Designing a minibinder for a MoaD/ThiS family protein

The target is a MoaD/ThiS family protein from a Nitrososphaeria archaeon.

Target sequence: MGNNLIRLRIVGITDHTIERIHNISSESSLYDILKEVLKDQRNMLNYISEKLLDGRLLLIINGLSVYRFSDLRSITVKPGDEVAILPVVFGGCKQL

Starting binder: SYKTDADYLRDVEPRLKRRKRRGDDTRGLIFRFLMVLSLMPPEEREEFEREHGDFIEEVRRDLQ

The predicted pose of the binder on its target:
């Protein structure tokens, strides 16, 4: 039931949160899932990919920050995973 | 992916240097570098700081 799905939430990149439920049957590349979810928005896929690598976007999988990667294609997700992508907030309060 | 936080930071270092040379945005990677440094296991951090102290100080100056 929920084990054949991932839940994806992309926050703060547009004026709406993008929320998607995507079917996967086994461990899959996060990049491939993003490519499918954003297939009609190649510019957004490119932006997200770039900003995840340069530290402007955070990747959270199952509530845990995932940061130890140099290639988005190396990140895998499993059925049942919850994925969030959200901006890093810089500014007056330097909370990380 | 990387096995340790230190291995990740060793790869981040040349990326930061390259962006700085090119005048590209460095703020995201600077914050990530410092965050990882602060959260990594203490023994691992001590070894990394011995090896990369001058670069760490450079990054801290660049944050300001």
């Amino acid at each position: 039931m929920g084990n054949n799905l991932i839940r994806l939430r992309i926050v703060g990149i547009t004026d709406h949160t993008i929320e998607r439920i995507h079917n996967i049957s086994s461990e899959s590349s996060l990049y491939d899932i993003l490519k499918e979810v954003l297939k009609d928005q190649r510019n957004m896929l490119n932006y997200i990919s770039e900003k995840l690598l340069d530290g402007r976007l955070l990747l959270i999988i199952n509530g845990l920050s995932v940061y130890r990667f140099s290639d988005l294609r190396s990140i895998t997700v499993k059925p049942g995973d919850e994925v969030a992508i959200l901006p890093v907030v810089f500014g007056g309060c330097k909370q990380l | 992916s990387y096995k340790t936080d230190a291995d990740y930071l060793r790869d981040v270092e040349p990326r930061l240097k390259r962006r700085k040379r090119r005048g590209d945005d460095t703020r995201g990677l600077i914050f990530r570098f410092l965050m990882v440094l602060s959260l990594m296991p203490p023994e691992e951090r001590e070894e990394f700081e011995r090896e990369h102290g001058d670069f760490i100080e450079e990054v801290r100056r660049d944050l300001q």

Every structure and binding effect here is a computer prediction, not a measurement.

Should I prioritize D5W with L29Y when choosing which binders to make? No, predicted binding falls sharply. The binder's Asp5 hydrogen-bonds to target Tyr67 and forms a salt bridge with Arg68, while its Leu29 rests against target Asp54. The variant has no reliable pose. Tryptophan cannot keep the salt bridge, but either substitution could be responsible.

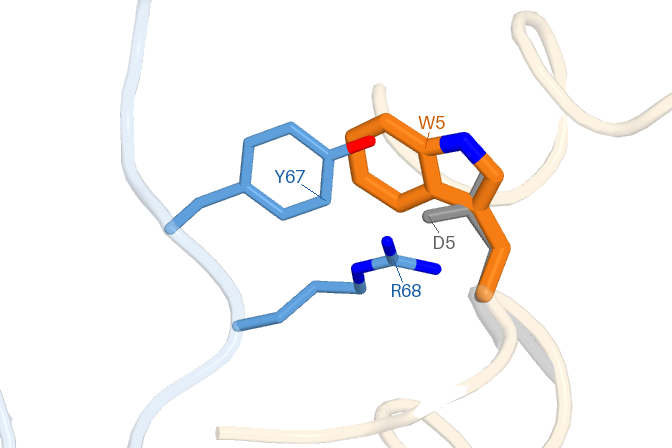
D5W overlaid on the earlier pose near target Tyr67 and Arg68, with the old side chain gray, the new one orange and target residues blue. Only one of the repeated predictions is pictured each time, with dashes for its possible hydrogen bonds; the text counts only contacts that most of the models share.

Is there any binding penalty from Y2I, R19E and L63M together? Yes, a large predicted one, and the model cannot place the binder confidently. Binder Tyr2 loses the ring that lies against target Arg68, Phe69 and Ser70, and Glu19 brings a negative charge near target Asp54. Both are plausible causes, whereas binder Leu63 has no steady contact to lose.

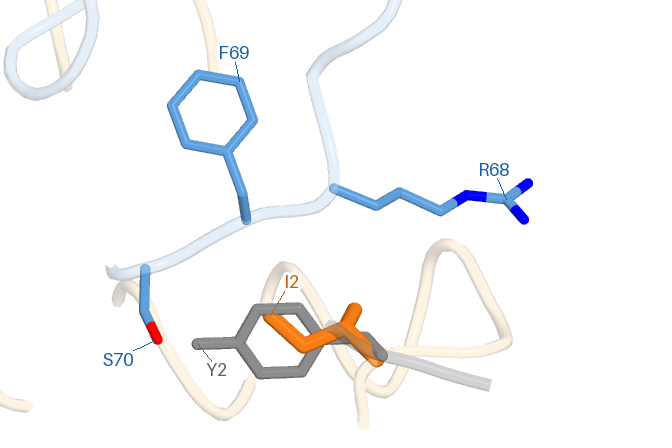
Y2I beside target Arg68, Phe69 and Ser70.

Could you tell me whether the Y8F, L29S and L63V variant binds more tightly or more loosely than the running best? Far more loosely, by prediction, with no dependable pose. Phenylalanine lacks the hydroxyl that binder Tyr8 offers to the backbone of target Tyr67, and serine offers target Asp54 less surface than leucine does. This round cannot separate the effects.

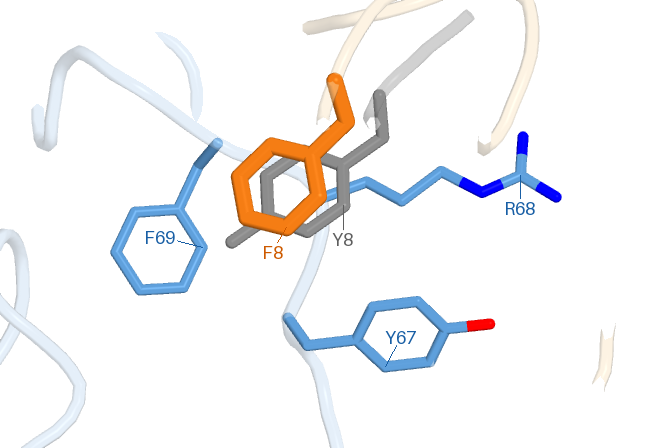
Y8F beside target Tyr67, Arg68 and Phe69.

Would G28D be preferred over the running best for engaging the target? No, the running best is predicted to bind far better. Binder Gly28, in the second helix, just grazes target Asp54, Gly55, Arg56 and Phe90. Aspartate yields no trustworthy pose, perhaps because its charge sits poorly between the acidic Asp54 and the nonpolar Phe90.

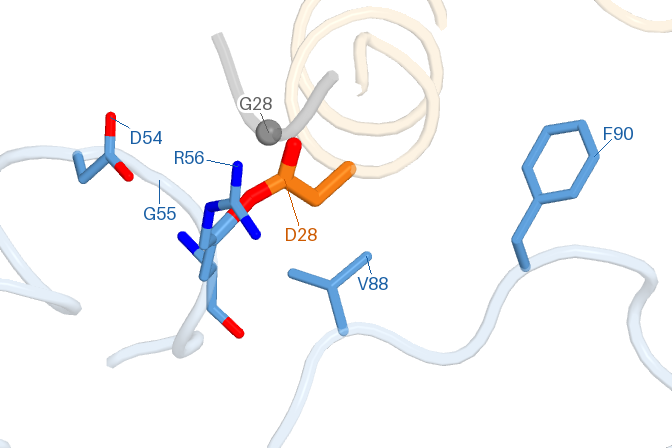
G28D with target Asp54, Gly55, Arg56, Val88 and Phe90.

Does D11E with F31D deserve priority? No, expected binding drops steeply and the pose becomes uncertain. Binder Asp11 only brushes target Ser70, and glutamate keeps its charge. Binder Phe31, however, nestles against target Phe90 and Leu96. Putting a charge into that hydrophobic contact is the likelier cause, though it is not tested alone.

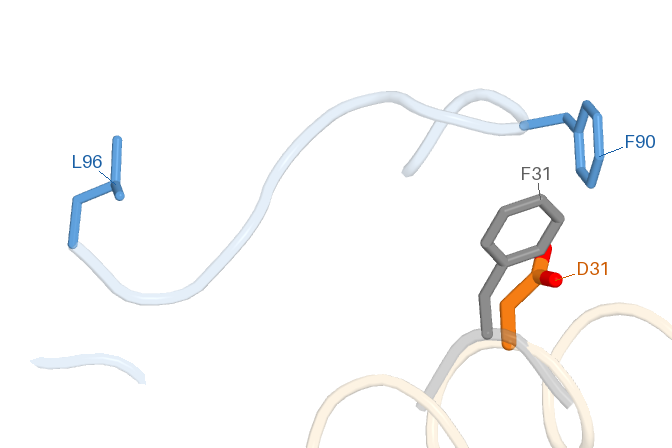
F31D beside target Phe90 and Leu96.

Any binding penalty from G28P? Yes, a heavy one in the model, which finds no convincing pose. Binder Gly28 has only faint contacts to give up, so the trouble may lie in the backbone. Proline lacks an amide hydrogen and could distort the helix next to binder Leu29, whose backbone hydrogen-bonds to that of target Asp54.

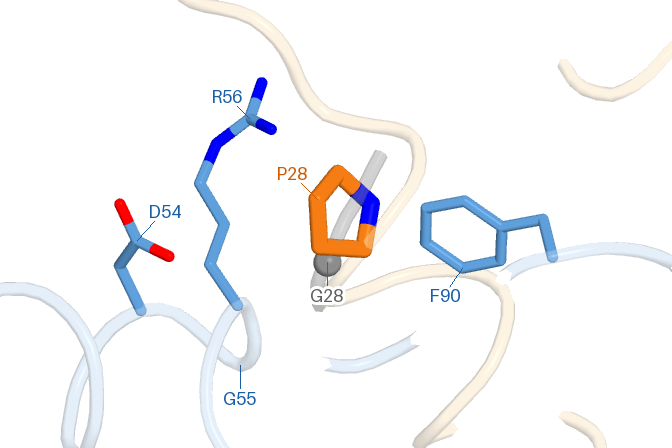
G28P with target Asp54, Gly55, Arg56 and Phe90.

Does the D11L and M35G variant bind more tightly or more loosely than the running best? Much more loosely, as computed, and without a settled pose. The contacts do not explain this, since binder Asp11 scarcely reaches target Ser70 and binder Met35 has no steady partner. Glycine might destabilize the second helix.

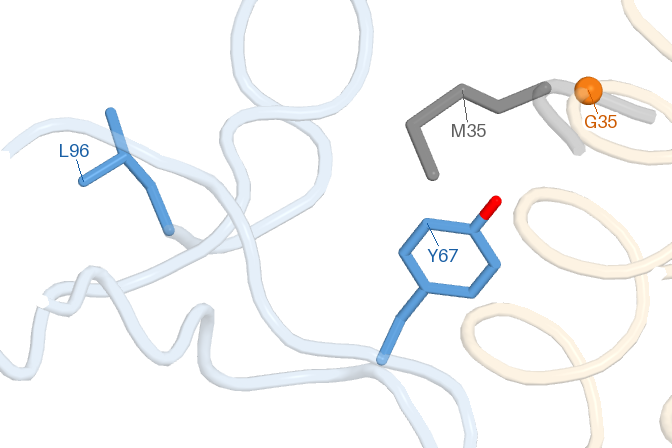
M35G with target Tyr67 and Leu96.

Would Y2W, T4E and Y8V together be preferred over the running best? No, the running best is expected to bind much better, and the variant's placement is unresolved. Binder Tyr2, Thr4 and Tyr8 all meet target Arg68, though Thr4 only lightly. Tryptophan may be too bulky or valine too short, but the substitutions cannot be judged individually.

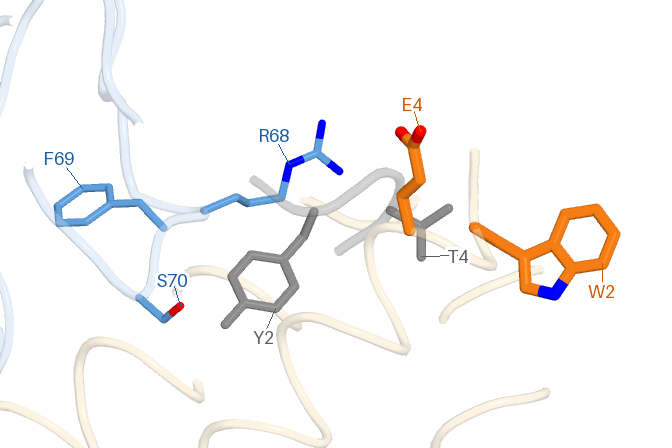
Y2W and T4E overlaid on the earlier pose near target Arg68, Phe69 and Ser70.

Should I prioritize Y2F? Yes, predicted binding rises, and this variant replaces the starting design as the running best. Binder Phe2 keeps tyrosine's packing against target Arg68, Phe69 and Ser70, but trades the hydrogen bond to Ser70 for a backbone one with Arg68. Elsewhere, binder Arg15 gains a hydrogen bond to the backbone of target Leu53, and binder Arg32 loses one to target Leu52. The ring appears to matter more than the hydroxyl.

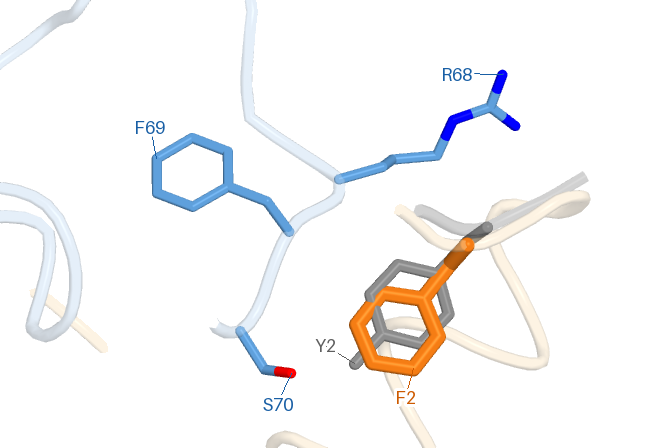
Y2F beside target Arg68, Phe69 and Ser70.

Any binding penalty from G28F? None; it brings a predicted bonus and is carried forward. Where glycine hardly touches the target, binder Phe28 lies against target Gly55, Arg56, Val88 and Phe90. Binder Asp25 also no longer sits close to the like charge of target Asp54. An aromatic ring seems to fill this partly hydrophobic space in a way that aspartate and proline cannot.

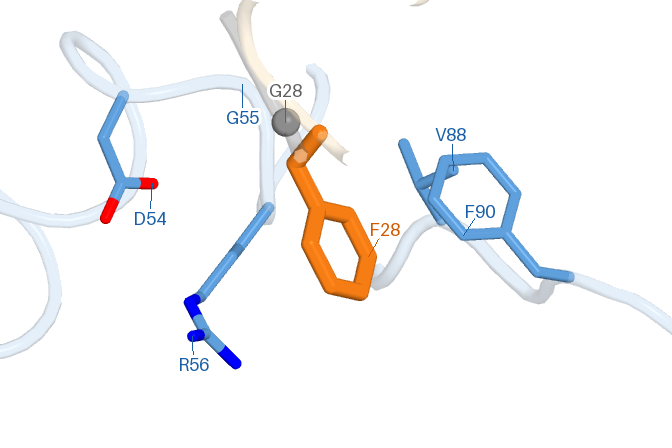
G28F with target Asp54, Gly55, Arg56, Val88 and Phe90.

Would you tell me whether Y8I binds more tightly or more loosely than the running best? Far more loosely, according to the prediction, with no credible pose. In the running best, binder Tyr8 leans on target Tyr67 and Arg68. Isoleucine probably lacks the reach and flat face for that contact. The earlier variant with phenylalanine here also fares badly, so a ring alone is no guarantee.

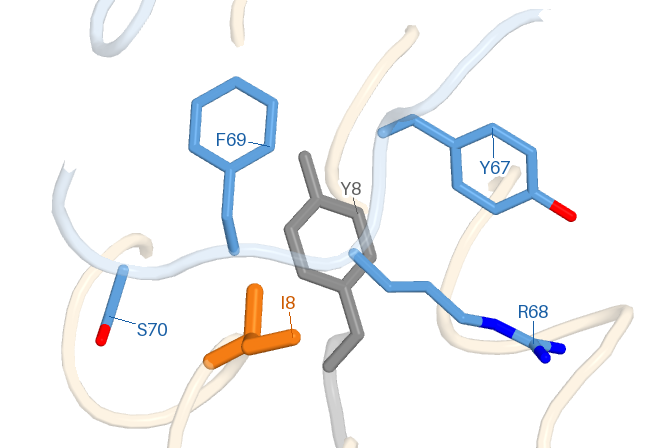
Y8I with target Tyr67, Arg68, Phe69 and Ser70.

Would D11H with L39N be preferred over the running best? Yes, it is predicted to bind better, and both substitutions are kept. Binder His11 settles against target Ser70, which aspartate only skims, while binder position 39 has no steady contact before or after. The gain comes even though binder Arg15 loses its hydrogen bond to target Leu53 and binder Arg19 loses a salt bridge with target Asp54. Histidine's ring may help, but its share is not isolated.

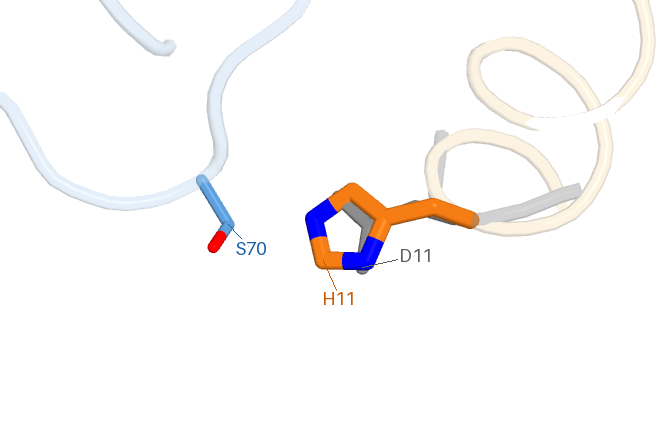
D11H beside target Ser70.

Is D5F one to prioritize? No, computed binding falls a long way, and no firm pose emerges. Phenylalanine can replace neither binder Asp5's hydrogen bond to target Tyr67 nor its salt bridge with Arg68. Along with the earlier tryptophan variant, this single substitution suggests that the position needs a small acidic group rather than a bulky ring.

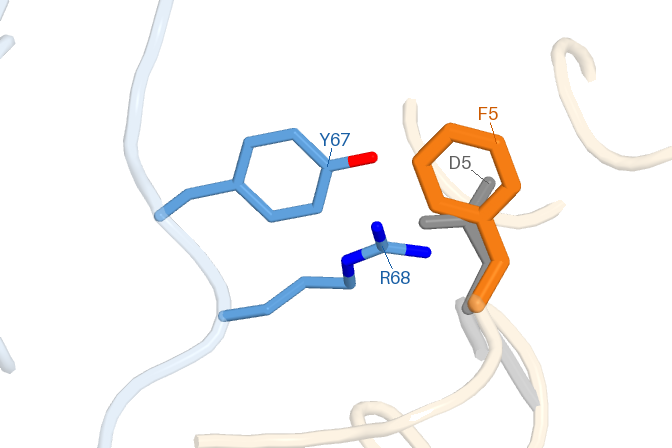
D5F overlaid on the earlier pose near target Tyr67 and Arg68.

Is there a binding penalty from P14E, R19M and E43K? None; the model gives a bonus, and all three join the running best. Binder Met19 packs against target Asp54, which the outgoing arginine only grazes. Binder Arg15 gains salt bridges with target Glu50 and Asp54 and rests on Leu53. Binder positions 14 and 43 still have no steady target contact. Removing proline may relax the first helix and help position Arg15, though the credit belongs to the set.

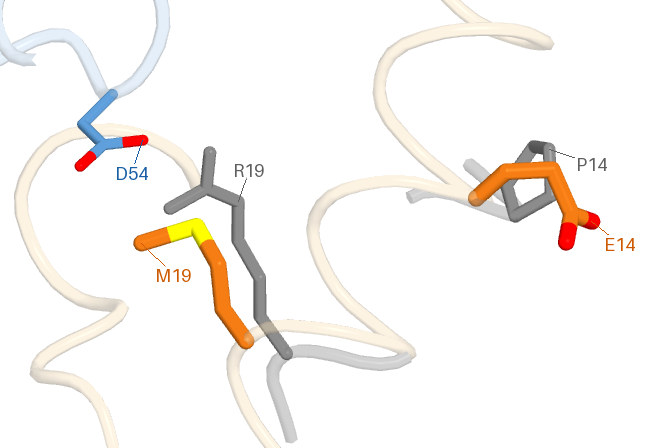
R19M and P14E with target Asp54.

Does M19N with L29T bind more tightly or more loosely than the running best? Much more loosely, the prediction says. Binder Asn19 loses methionine's contact with target Asp54. Binder Thr29 keeps the backbone hydrogen bond to Asp54 and adds another, but gives up leucine's packing. Binder Phe31 now reaches target Val88, yet binder Arg15 loses both salt bridges. The new contacts apparently cannot repay the losses around this acidic patch.

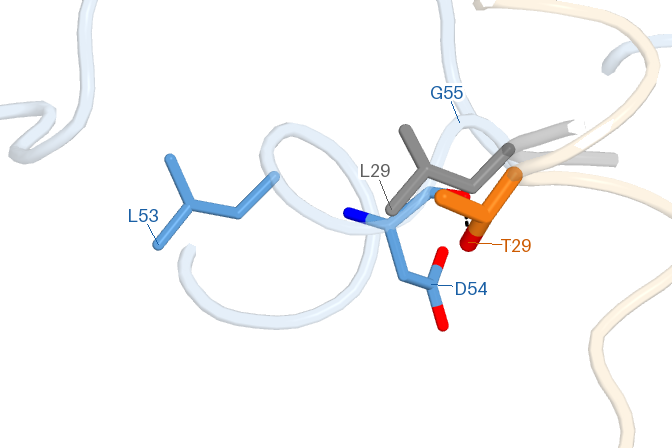
L29T beside target Leu53, Asp54 and Gly55.

Would F28W be preferred over the running best? No, neither is predicted to bind appreciably better, so phenylalanine stays. Binder Trp28 covers the same target residues, Gly55, Arg56, Val88 and Phe90. The site seems to accept a larger aromatic side chain without rewarding the extra size.

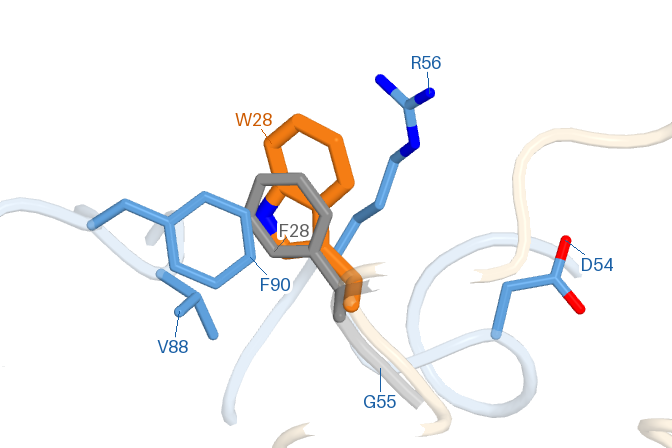
F28W with target Asp54, Gly55, Arg56, Val88 and Phe90.

Should I prioritize R32K? There is no particular reason to, as predicted binding is about unchanged, and arginine stays. In the running best, binder Arg32 hydrogen-bonds to the backbones of target Leu52 and Leu57. Lysine lies against target Tyr67 instead. That packing may offset the lost bonds, or a long, positive side chain may be all the position needs.

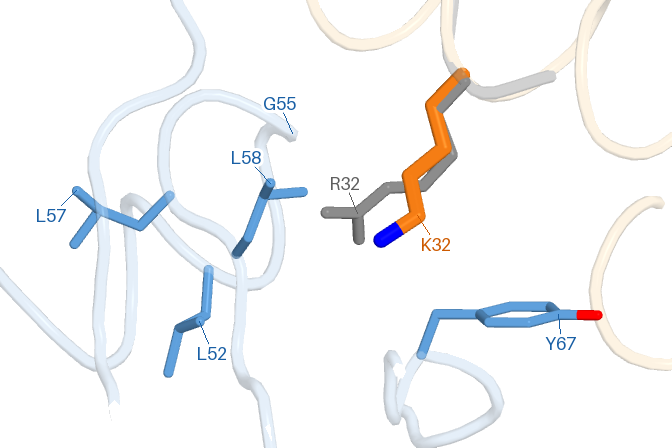
R32K with target Leu52, Gly55, Leu57, Leu58 and Tyr67.

The best design overall carries Y2F, D11H, P14E, R19M, G28F, L39N and E43K. It is predicted to bind far better than the starting design, with a confidently modelled interface.

Final binder: SFKTDADYLRHVEERLKRMKRRGDDTRFLIFRFLMVLSNMPPKEREEFEREHGDFIEEVRRDLQ

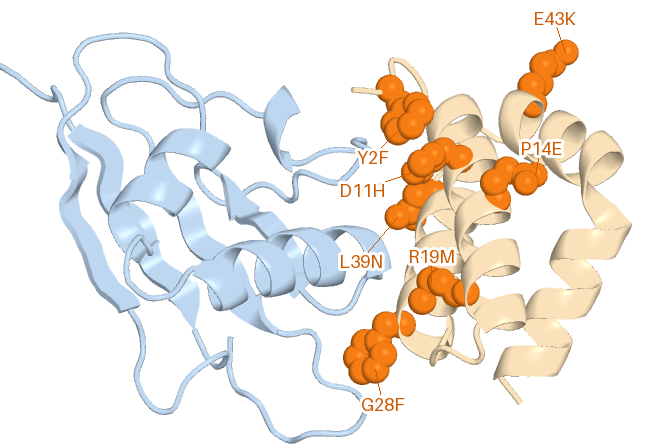
The whole final complex, with the target pale blue, the binder pale orange and side chains that differ from the start as orange spheres.

The predictions favor a binder that covers three areas of this target. Along the loop from target Tyr67 to Ser70, they favor phenylalanine at binder position 2, aspartate at 5 and tyrosine at 8, with binder Lys3 hydrogen-bonding to target Arg68 and binder Val36 resting on target Tyr67. Histidine at 11 also fits, though it is only tested alongside another substitution.

Around target Arg56, Val88 and Phe90, they favor an aromatic residue at binder position 28, next to Phe31, while binder Asp25 pairs with the arginine. At the acidic patch of target Glu50 and Asp54, they favor binder Arg15 for salt bridges, supported by nonpolar Met19 and Leu29. Either arginine or lysine serves at binder position 32.

The clearest things to avoid are phenylalanine at binder position 5, isoleucine at 8, and aspartate or proline at 28. On weaker evidence from combined substitutions, the predictions also discourage an acid at 19 or 31, small polar residues at 19 and 29, and glycine at 35.